# Reading a minibinder's interface with SoxS

The surface that this binder covered on SoxS, a regulatory protein from Enterobacterales, was mostly helical, with a few loop residues at its edges. The binder had 89 residues and approached with two helices joined by a loop.

Target sequence: MINKKEIIDDLIVWIEGNIENRLDIDTLAKKSGYSKWHLQRVFYTCTGTKIGNFIREMKLSHAANLLLKQKSQ

Starting binder: DKTTIKKLNNLLPLLYFLYSIYLDLLSQFTNVIKKKKKKKKKDEDEDDKEDDADDADDADDIAETKKQLKIFEQLYSYLEKMYYKLLSQ

Predicted starting complex, target first:
Amino acid sequence: MINKKEIIDDLIVWIEGNIENRLDIDTLAKKSGYSKWHLQRVFYTCTGTKIGNFIREMKLSHAANLLLKQKSQ
Amino acid sequence: DKTTIKKLNNLLPLLYFLYSIYLDLLSQFTNVIKKKKKKKKKDEDEDDKEDDADDADDADDIAETKKQLKIFEQLYSYLEKMYYKLLSQ
């Protein structure tokens, strides 16, 4: 029995592994097993953050880490 | 000076990644503007009690997008400094 939180947590792990790729809502919906509208609602309910805002924040964090890696070289 | 050129080429994928974030931020601003235009037309013809909740949600989206744009600008400025530092070597 899989609950909504487990689905969203698994999706987040997948997003982290794919952060440098194009992450459109169609791909995320297919990965989650939800429709586009249901995914957005469930993601917000589980995380308190809209999925688009969450992904942009992750991408910004990833970029910051890459810059720090370049600085140390 | 082949080491400097190699380091500059390593920055290019990071520049493209940041540019993709910038395009997403611009798209988000455009979407918020379109939602407000649609709601104004509906408000002229119909009473919609959900407008208050949507208006608060739009304000949060604008604020969050502006915050992310400021973070983007800081990262881009840092990348620009790294680029010019390498060119000065």
């Amino acid at each position: 029995m899989i609950n909504k939180k487990e689905i969203i947590d698994d999706l987040i792990v997948w997003i982290e592994g794919n952060i440098e790729n194009r992450l459109d809502i169609d791909t995320l919906a297919k990965k989650s097993g939800y429709s586009k509208w249901h995914l957005q609602r469930v993601f917000y309910t589980c995380t308190g953050t809209k999925i688009g805002n969450f992904i942009r924040e992750m991408k910004l964090s990833h970029a910051a880490n890459l810059l720090l890696k370049q600085k140390s070289q | 000076d082949k080491t400097t050129i190699k380091k500059l080429n390593n920055l290019l994928p990071l520049l493209y990644f940041l540019y993709s974030i910038y395009l997403d931020l611009l798209s988000q601003f455009t979407n918020v503007i379109k939602k407000k235009k649609k709601k104004k037309k509906k408000d002229e013809d119909e009473d919609d009690k959900e407008d208050d909740a949507d208006d608060a949600d739009d304000a949060d989206d604008i604020a969050e997008t502006k915050k992310q744009l400021k973070i983007f600008e800081q990262l881009y400025s840092y990348l620009e400094k790294m680029y010019y530092k390498l060119l000065s070597q």

All structures and binding effects here were computed, and none was measured. Each mutant was compared with the parent, the best design up to that point. Target residues are always labelled as such; all others belong to the binder.

## 1. L25F+D52A+Q68D

L25 touched target R56, and D52 had no steady partner. Q68 hydrogen-bonded to target R56 and the N53 backbone and lay against L60. The predicted effect was to weaken binding. D68 formed a salt bridge with target R56, while D24 lost its own. D68 also sat near target E57, where like charges may have repelled.

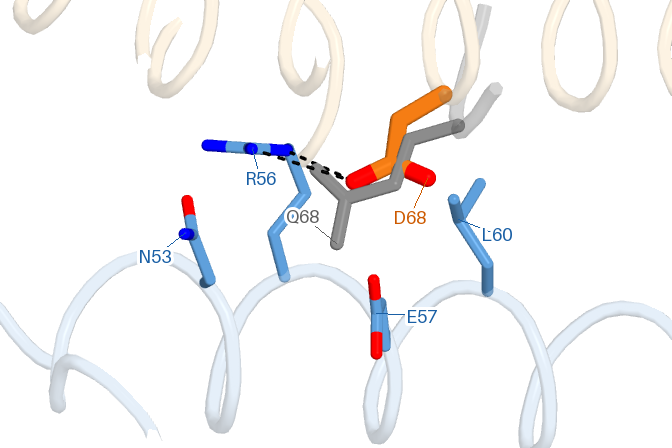
Q68D beside target N53, R56, E57 and L60, with the old side chain gray, the new one orange and target residues blue. Throughout, dashed lines are the polar contacts of just the one model drawn; the text counts only contacts that most of the models share.

## 2. T65I+I71A

T65 grazed target R56, and I71 rested on target L60. This mutant was modelled to bind about as strongly as the parent, which was kept. I65 had no steady partner and A71 hardly reached target L60, suggesting that bulk at 71 was dispensable.

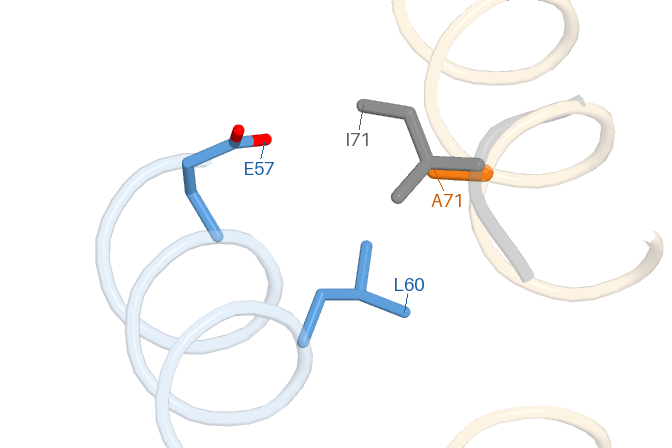
I71A with target E57 and L60.

## 3. I21L+Q28L

In the first helix, I21 lay against target K59 and L60, and Q28 against target R56. With these edits, the binder was expected to fall far behind the parent. Both leucines kept those partners, but D24 lost target R56. Altered side-chain shape may have disturbed the local fit.

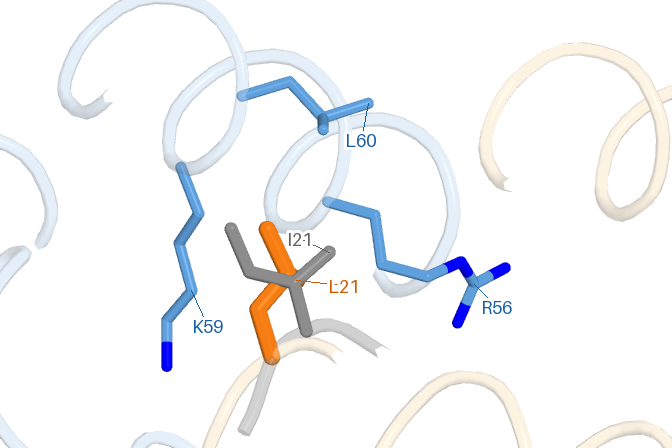
I21L with target R56, K59 and L60.

## 4. Y16R+D24E+T30I

Y16 and T30 had no steady partners, while D24 formed a salt bridge with target R56. The computed comparison came out roughly flat, so the parent stayed. The longer E24 paired with target K59 instead, perhaps trading one positive partner for another.

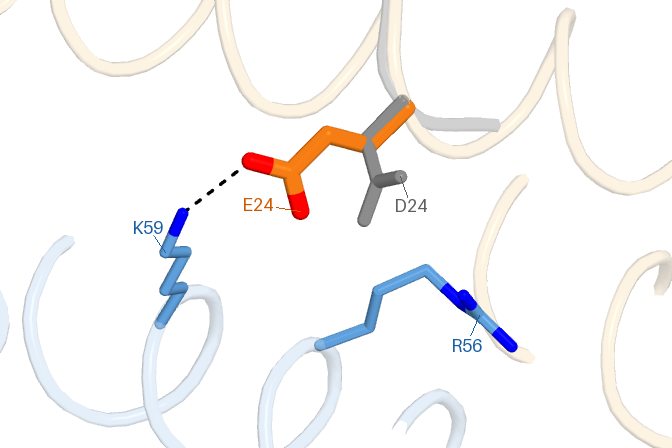
D24E with target R56 and K59.

## 5. L11T+D57E

L11 touched target Q70, and D57, in the loop, paired with target K50. Binding was predicted to be looser. E57 kept the salt bridge and T11 hydrogen-bonded to target Q70, but L18 lost target A63. The polar contact may have been poor compensation for lost packing.

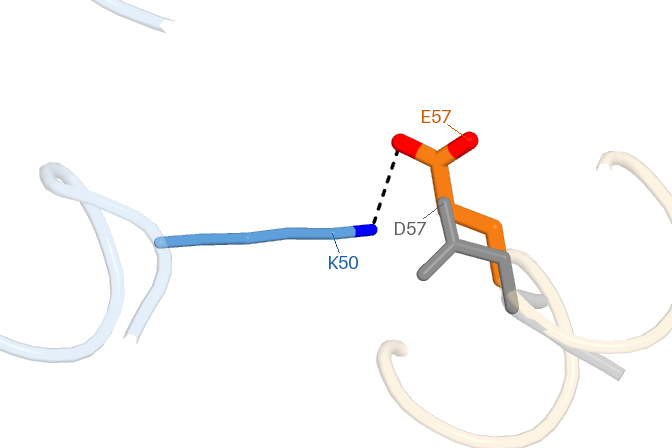
D57E with target K50.

## 6. L14F+F17I+I71T

L14 sat against target A63, L66 and L67; F17 against target E20, K59, H62 and A63; and I71 against target L60. These edits greatly weakened predicted binding. No reliable complex emerged, so the cause was uncertain, though reshaping two central hydrophobic residues could have spoiled the fit.

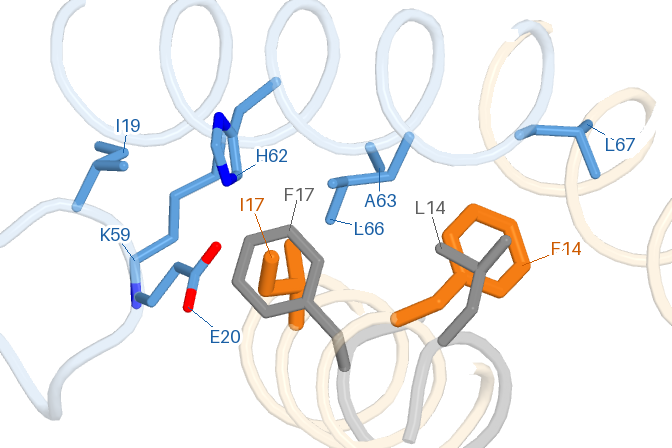
F17I and L14F with target I19, E20, K59, H62, A63, L66 and L67.

## 7. I21V+F72I+Y78I

I21 contacted target K59 and L60, F72 brushed target L60, and Y78 leaned on target L67. In this mutant, the modelled association was weaker. V21 added target R56 and I72 settled onto target L60, while L75 lost it. The contacts offered no clear explanation.

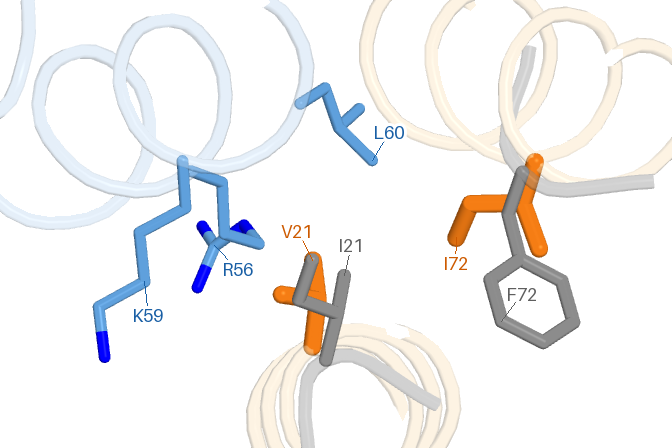
I21V and F72I with target R56, K59 and L60.

## 8. N10Q+L18S+E64S

N10 skimmed target Q70, L18 covered target A63, and E64 touched target N53 near E57. Carrying these edits, the binder was expected to trail the parent badly. The model could not place it confidently. Putting a small, polar serine over the methyl group of target A63 was one plausible cost.

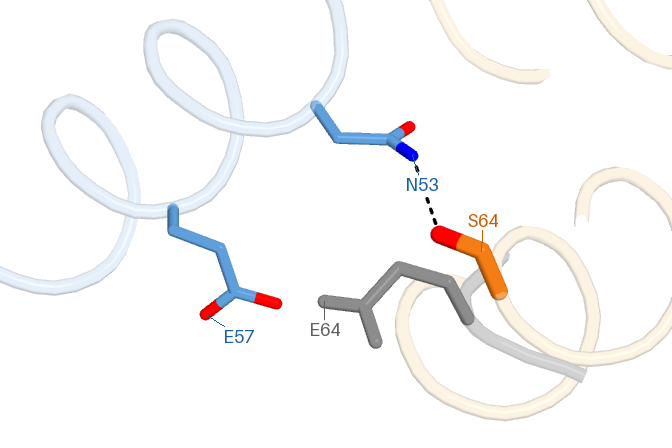
E64S with target N53 and E57.

## 9. N10T+Q68R+L75A

N10 grazed target Q70, Q68 hydrogen-bonded to target N53 and R56, and L75 spanned target L60, A64 and L67. The computed result was strongly negative, with no dependable pose. Alanine may have left a hydrophobic gap, or arginine may have been repelled by target R56.

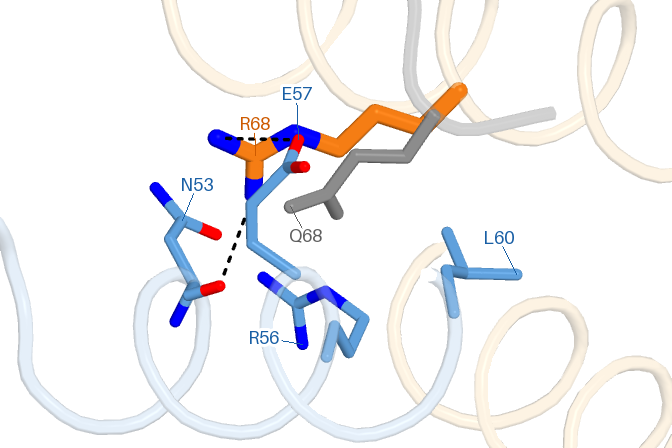
Q68R with target N53, R56, E57 and L60.

## 10. L11N+Q68Y

L11 rested on target Q70, while Q68 sat among target N53, R56 and L60. The prediction was for much looser binding. Y68 hydrogen-bonded to target E57 and the N53 backbone, but N11 scarcely reached target Q70 and L18 lost target A63. The ring's new contacts apparently could not offset poorer packing along the first helix.

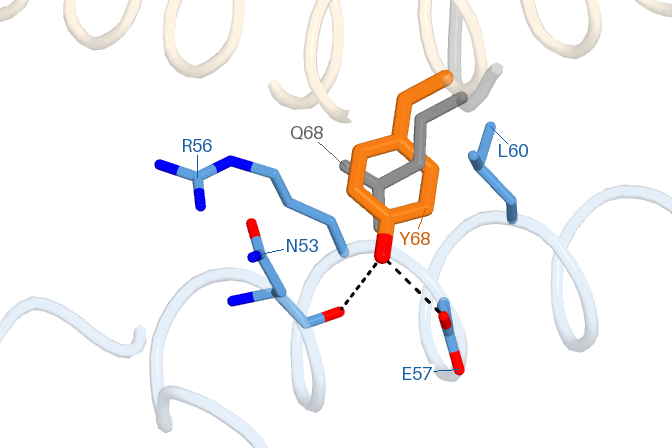
Q68Y with target N53, R56, E57 and L60.

## 11. E64D+Q68E

E64 touched target N53 near E57, and Q68 hydrogen-bonded to target N53 and R56. The modelled effect was to weaken binding sharply, leaving no trustworthy pose. As with Q68D, an extra acid near target E57 may have been unfavorable.

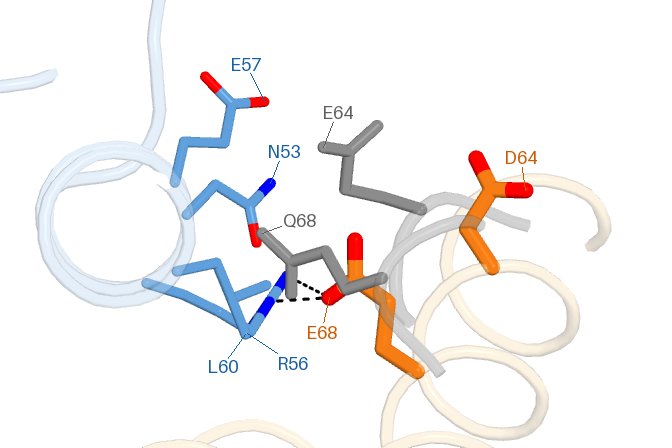
Q68E and E64D with target N53, R56, E57 and L60.

## 12. L14F+I71V+L79H

L14 met target A63, L66 and L67, I71 met target L60, and L79 met target L67. Predicted binding was far weaker in this mutant, and its placement was uncertain. Both mutants containing L14F ended this way, hinting at crowding by the ring, although neither isolated it.

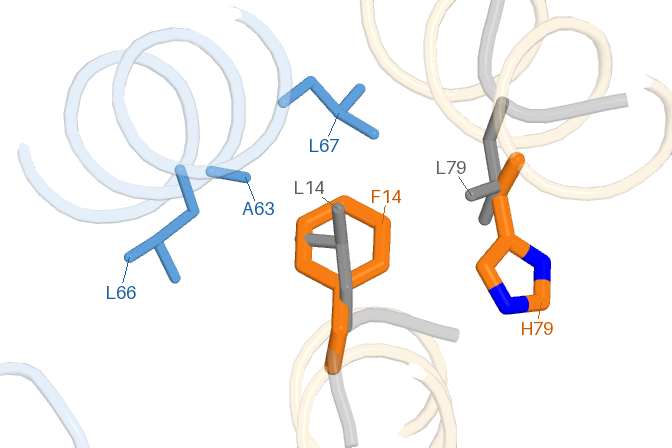
L14F and L79H with target A63, L66 and L67.

## 13. L18I+E64K

L18 covered target A63, and E64 touched target N53, close to the like-charged E57. With this pair, the binder was expected to underperform by a wide margin. I18 kept its contact, but K64 only brushed target N53 and L75 lost target L60. Relieving the apparent repulsion seemed insufficient to offset the altered packing.

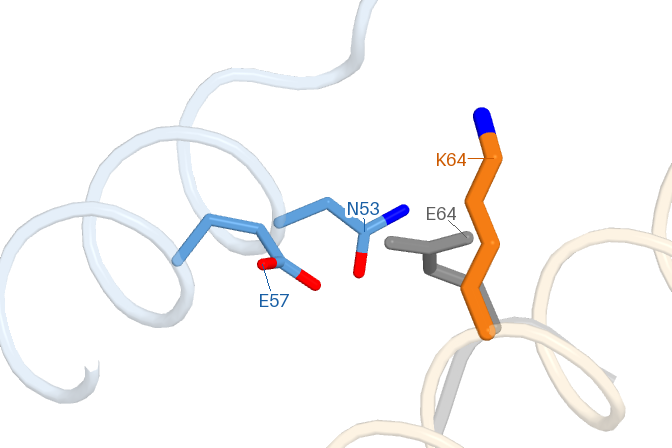
E64K with target N53 and E57.

## 14. L18I+Q28E+D57Y

L18 touched target A63, Q28 touched target R56, and D57 paired with target K50. Computed binding dropped steeply, and no convincing complex formed. L18I recurred from the previous mutant, so isoleucine's branching near the backbone may have fitted poorly, but the accompanying edits left this unproven.

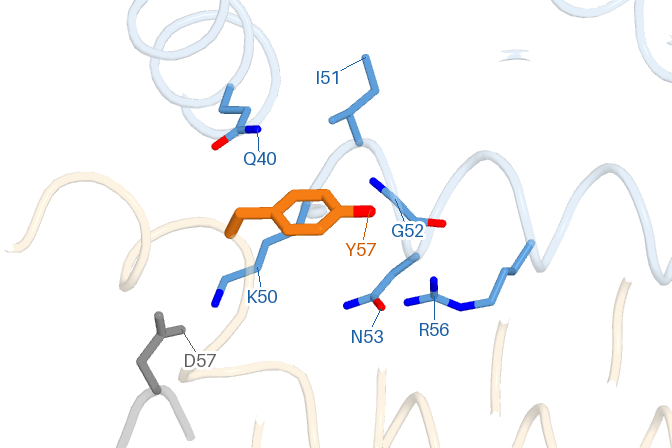
D57Y, overlaid on the parent's pose, with target Q40, K50, I51, G52, N53 and R56.

## 15. T65I+Y78T

T65 grazed target R56, and Y78 leaned on target L67. Binding was predicted to be tighter, and this mutant became the parent. I65 had no steady partner, T78 still touched target L67, and M82 gained target K71. Removing the ring may have let the helix end settle, yet M82 gained that same contact in the poorer Y78I mutant, and neither edit was tested alone.

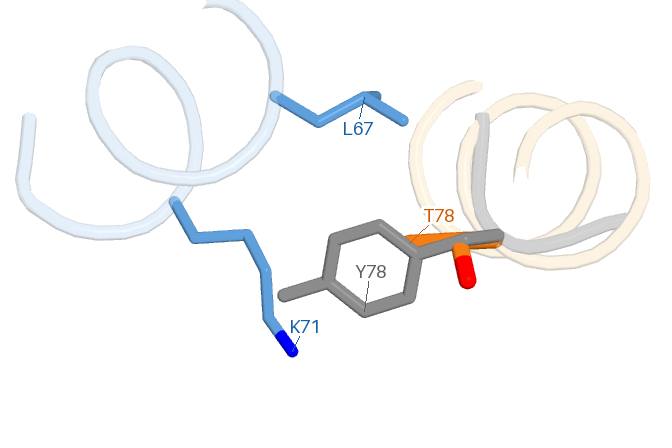
Y78T with target L67 and K71.

## 16. L11Q+E64R

L11 lay against target Q70, and E64 against target N53. These edits weakened modelled binding. R64 kept its partner, but Q11 hardly touched target Q70, L18 lost target A63, and Q68 lost its hydrogen bond to the target N53 backbone. A polar residue at 11 again coincided with lost packing at 18, suggesting that leucine helped seat the helix.

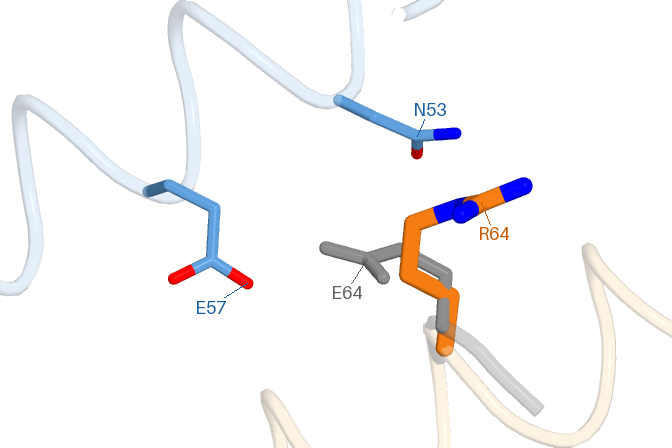
E64R with target N53 and E57.

## 17. S27E+L79A+K85E

S27 and K85 had no steady partners, while L79 touched target L67. The predicted association was stronger, making this the new parent, with T65I+Y78T retained. A79 only skimmed target L67 and L75 lost it, while K7 gained target Q73. Neither glutamate made steady contact, so any benefit from them was probably indirect, perhaps through attraction to the target's positive charges.

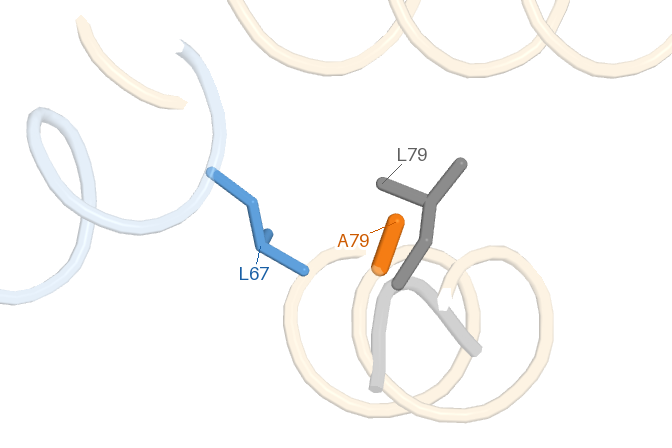
L79A with target L67.

## 18. L14I+I21M+D57S

L14 contacted target A63, L66 and L67, and I21 contacted target K59 and L60; D57 now had no steady partner. With these edits, the binder was expected to lag far behind the parent. S57 hydrogen-bonded to target K50, but I14 lost target A63, D24 lost target R56, and K7 lost target Q73. The first helix apparently depended on precise side-chain shapes.

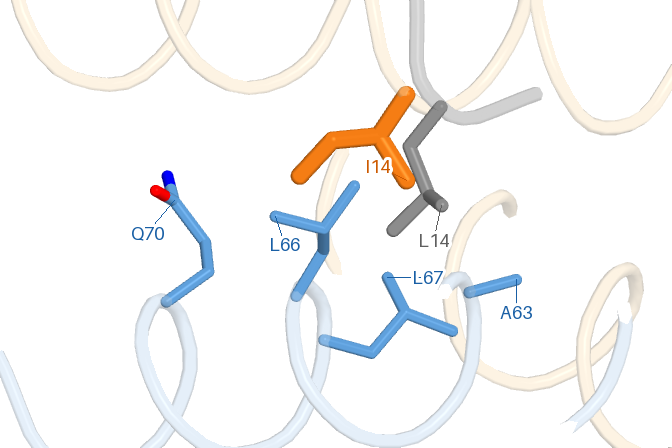
L14I with target A63, L66, L67 and Q70.

## 19. E50V+K67Y+Q68N

E50 had no steady partner, K67 brushed target E57, and Q68 hydrogen-bonded to target N53 and R56. The computed outcome was about level, and the parent stayed. N68 kept only target L60, while Q28 gained a hydrogen bond to target N53. A neutral amide at 68 seemed tolerable even without the original hydrogen bonds.

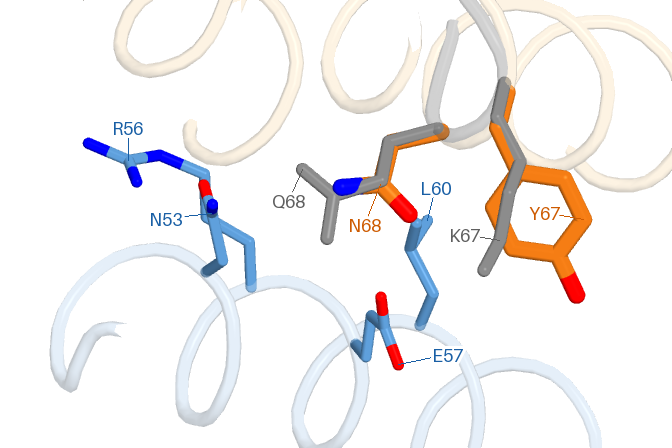
Q68N and K67Y with target N53, R56, E57 and L60.

## What the target wanted from a binder

The best design was mutant 17, carrying S27E+T65I+Y78T+L79A+K85E relative to the start. Its predicted binding was better and its interface was confidently modelled.

Final binder: DKTTIKKLNNLLPLLYFLYSIYLDLLEQFTNVIKKKKKKKKKDEDEDDKEDDADDADDADDIAEIKKQLKIFEQLYSTAEKMYYELLSQ

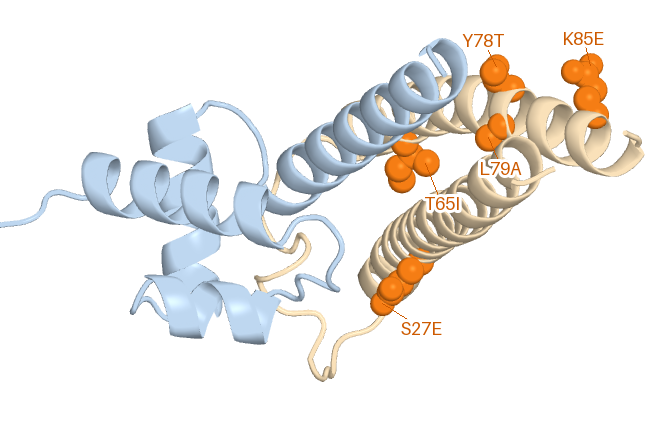
The whole final complex, with the target pale blue, the binder pale orange and side chains that differ from the start as orange spheres.

The predictions favored keeping the hydrophobic row of L14, F17, L18, I21 and L75 against the target helix from K59 to L67, with L11 on target Q70. Every mutant that altered these positions fared worse, even with conservative swaps, although each carried other edits too.

At the polar end, they favored an acid at 24 within reach of target R56 or K59, glutamate at 64 beside target N53, and a neutral amide at 68. The final design also retained D61's salt bridge to target K50. Smaller side chains were accommodated at 71, 78 and 79.

The predictions argued against polar residues at 11, a ring at 14, charged or bulky residues at 68, and charge reversal at 64. New hydrogen bonds or salt bridges were no guarantee of better predicted binding when the surrounding fit changed.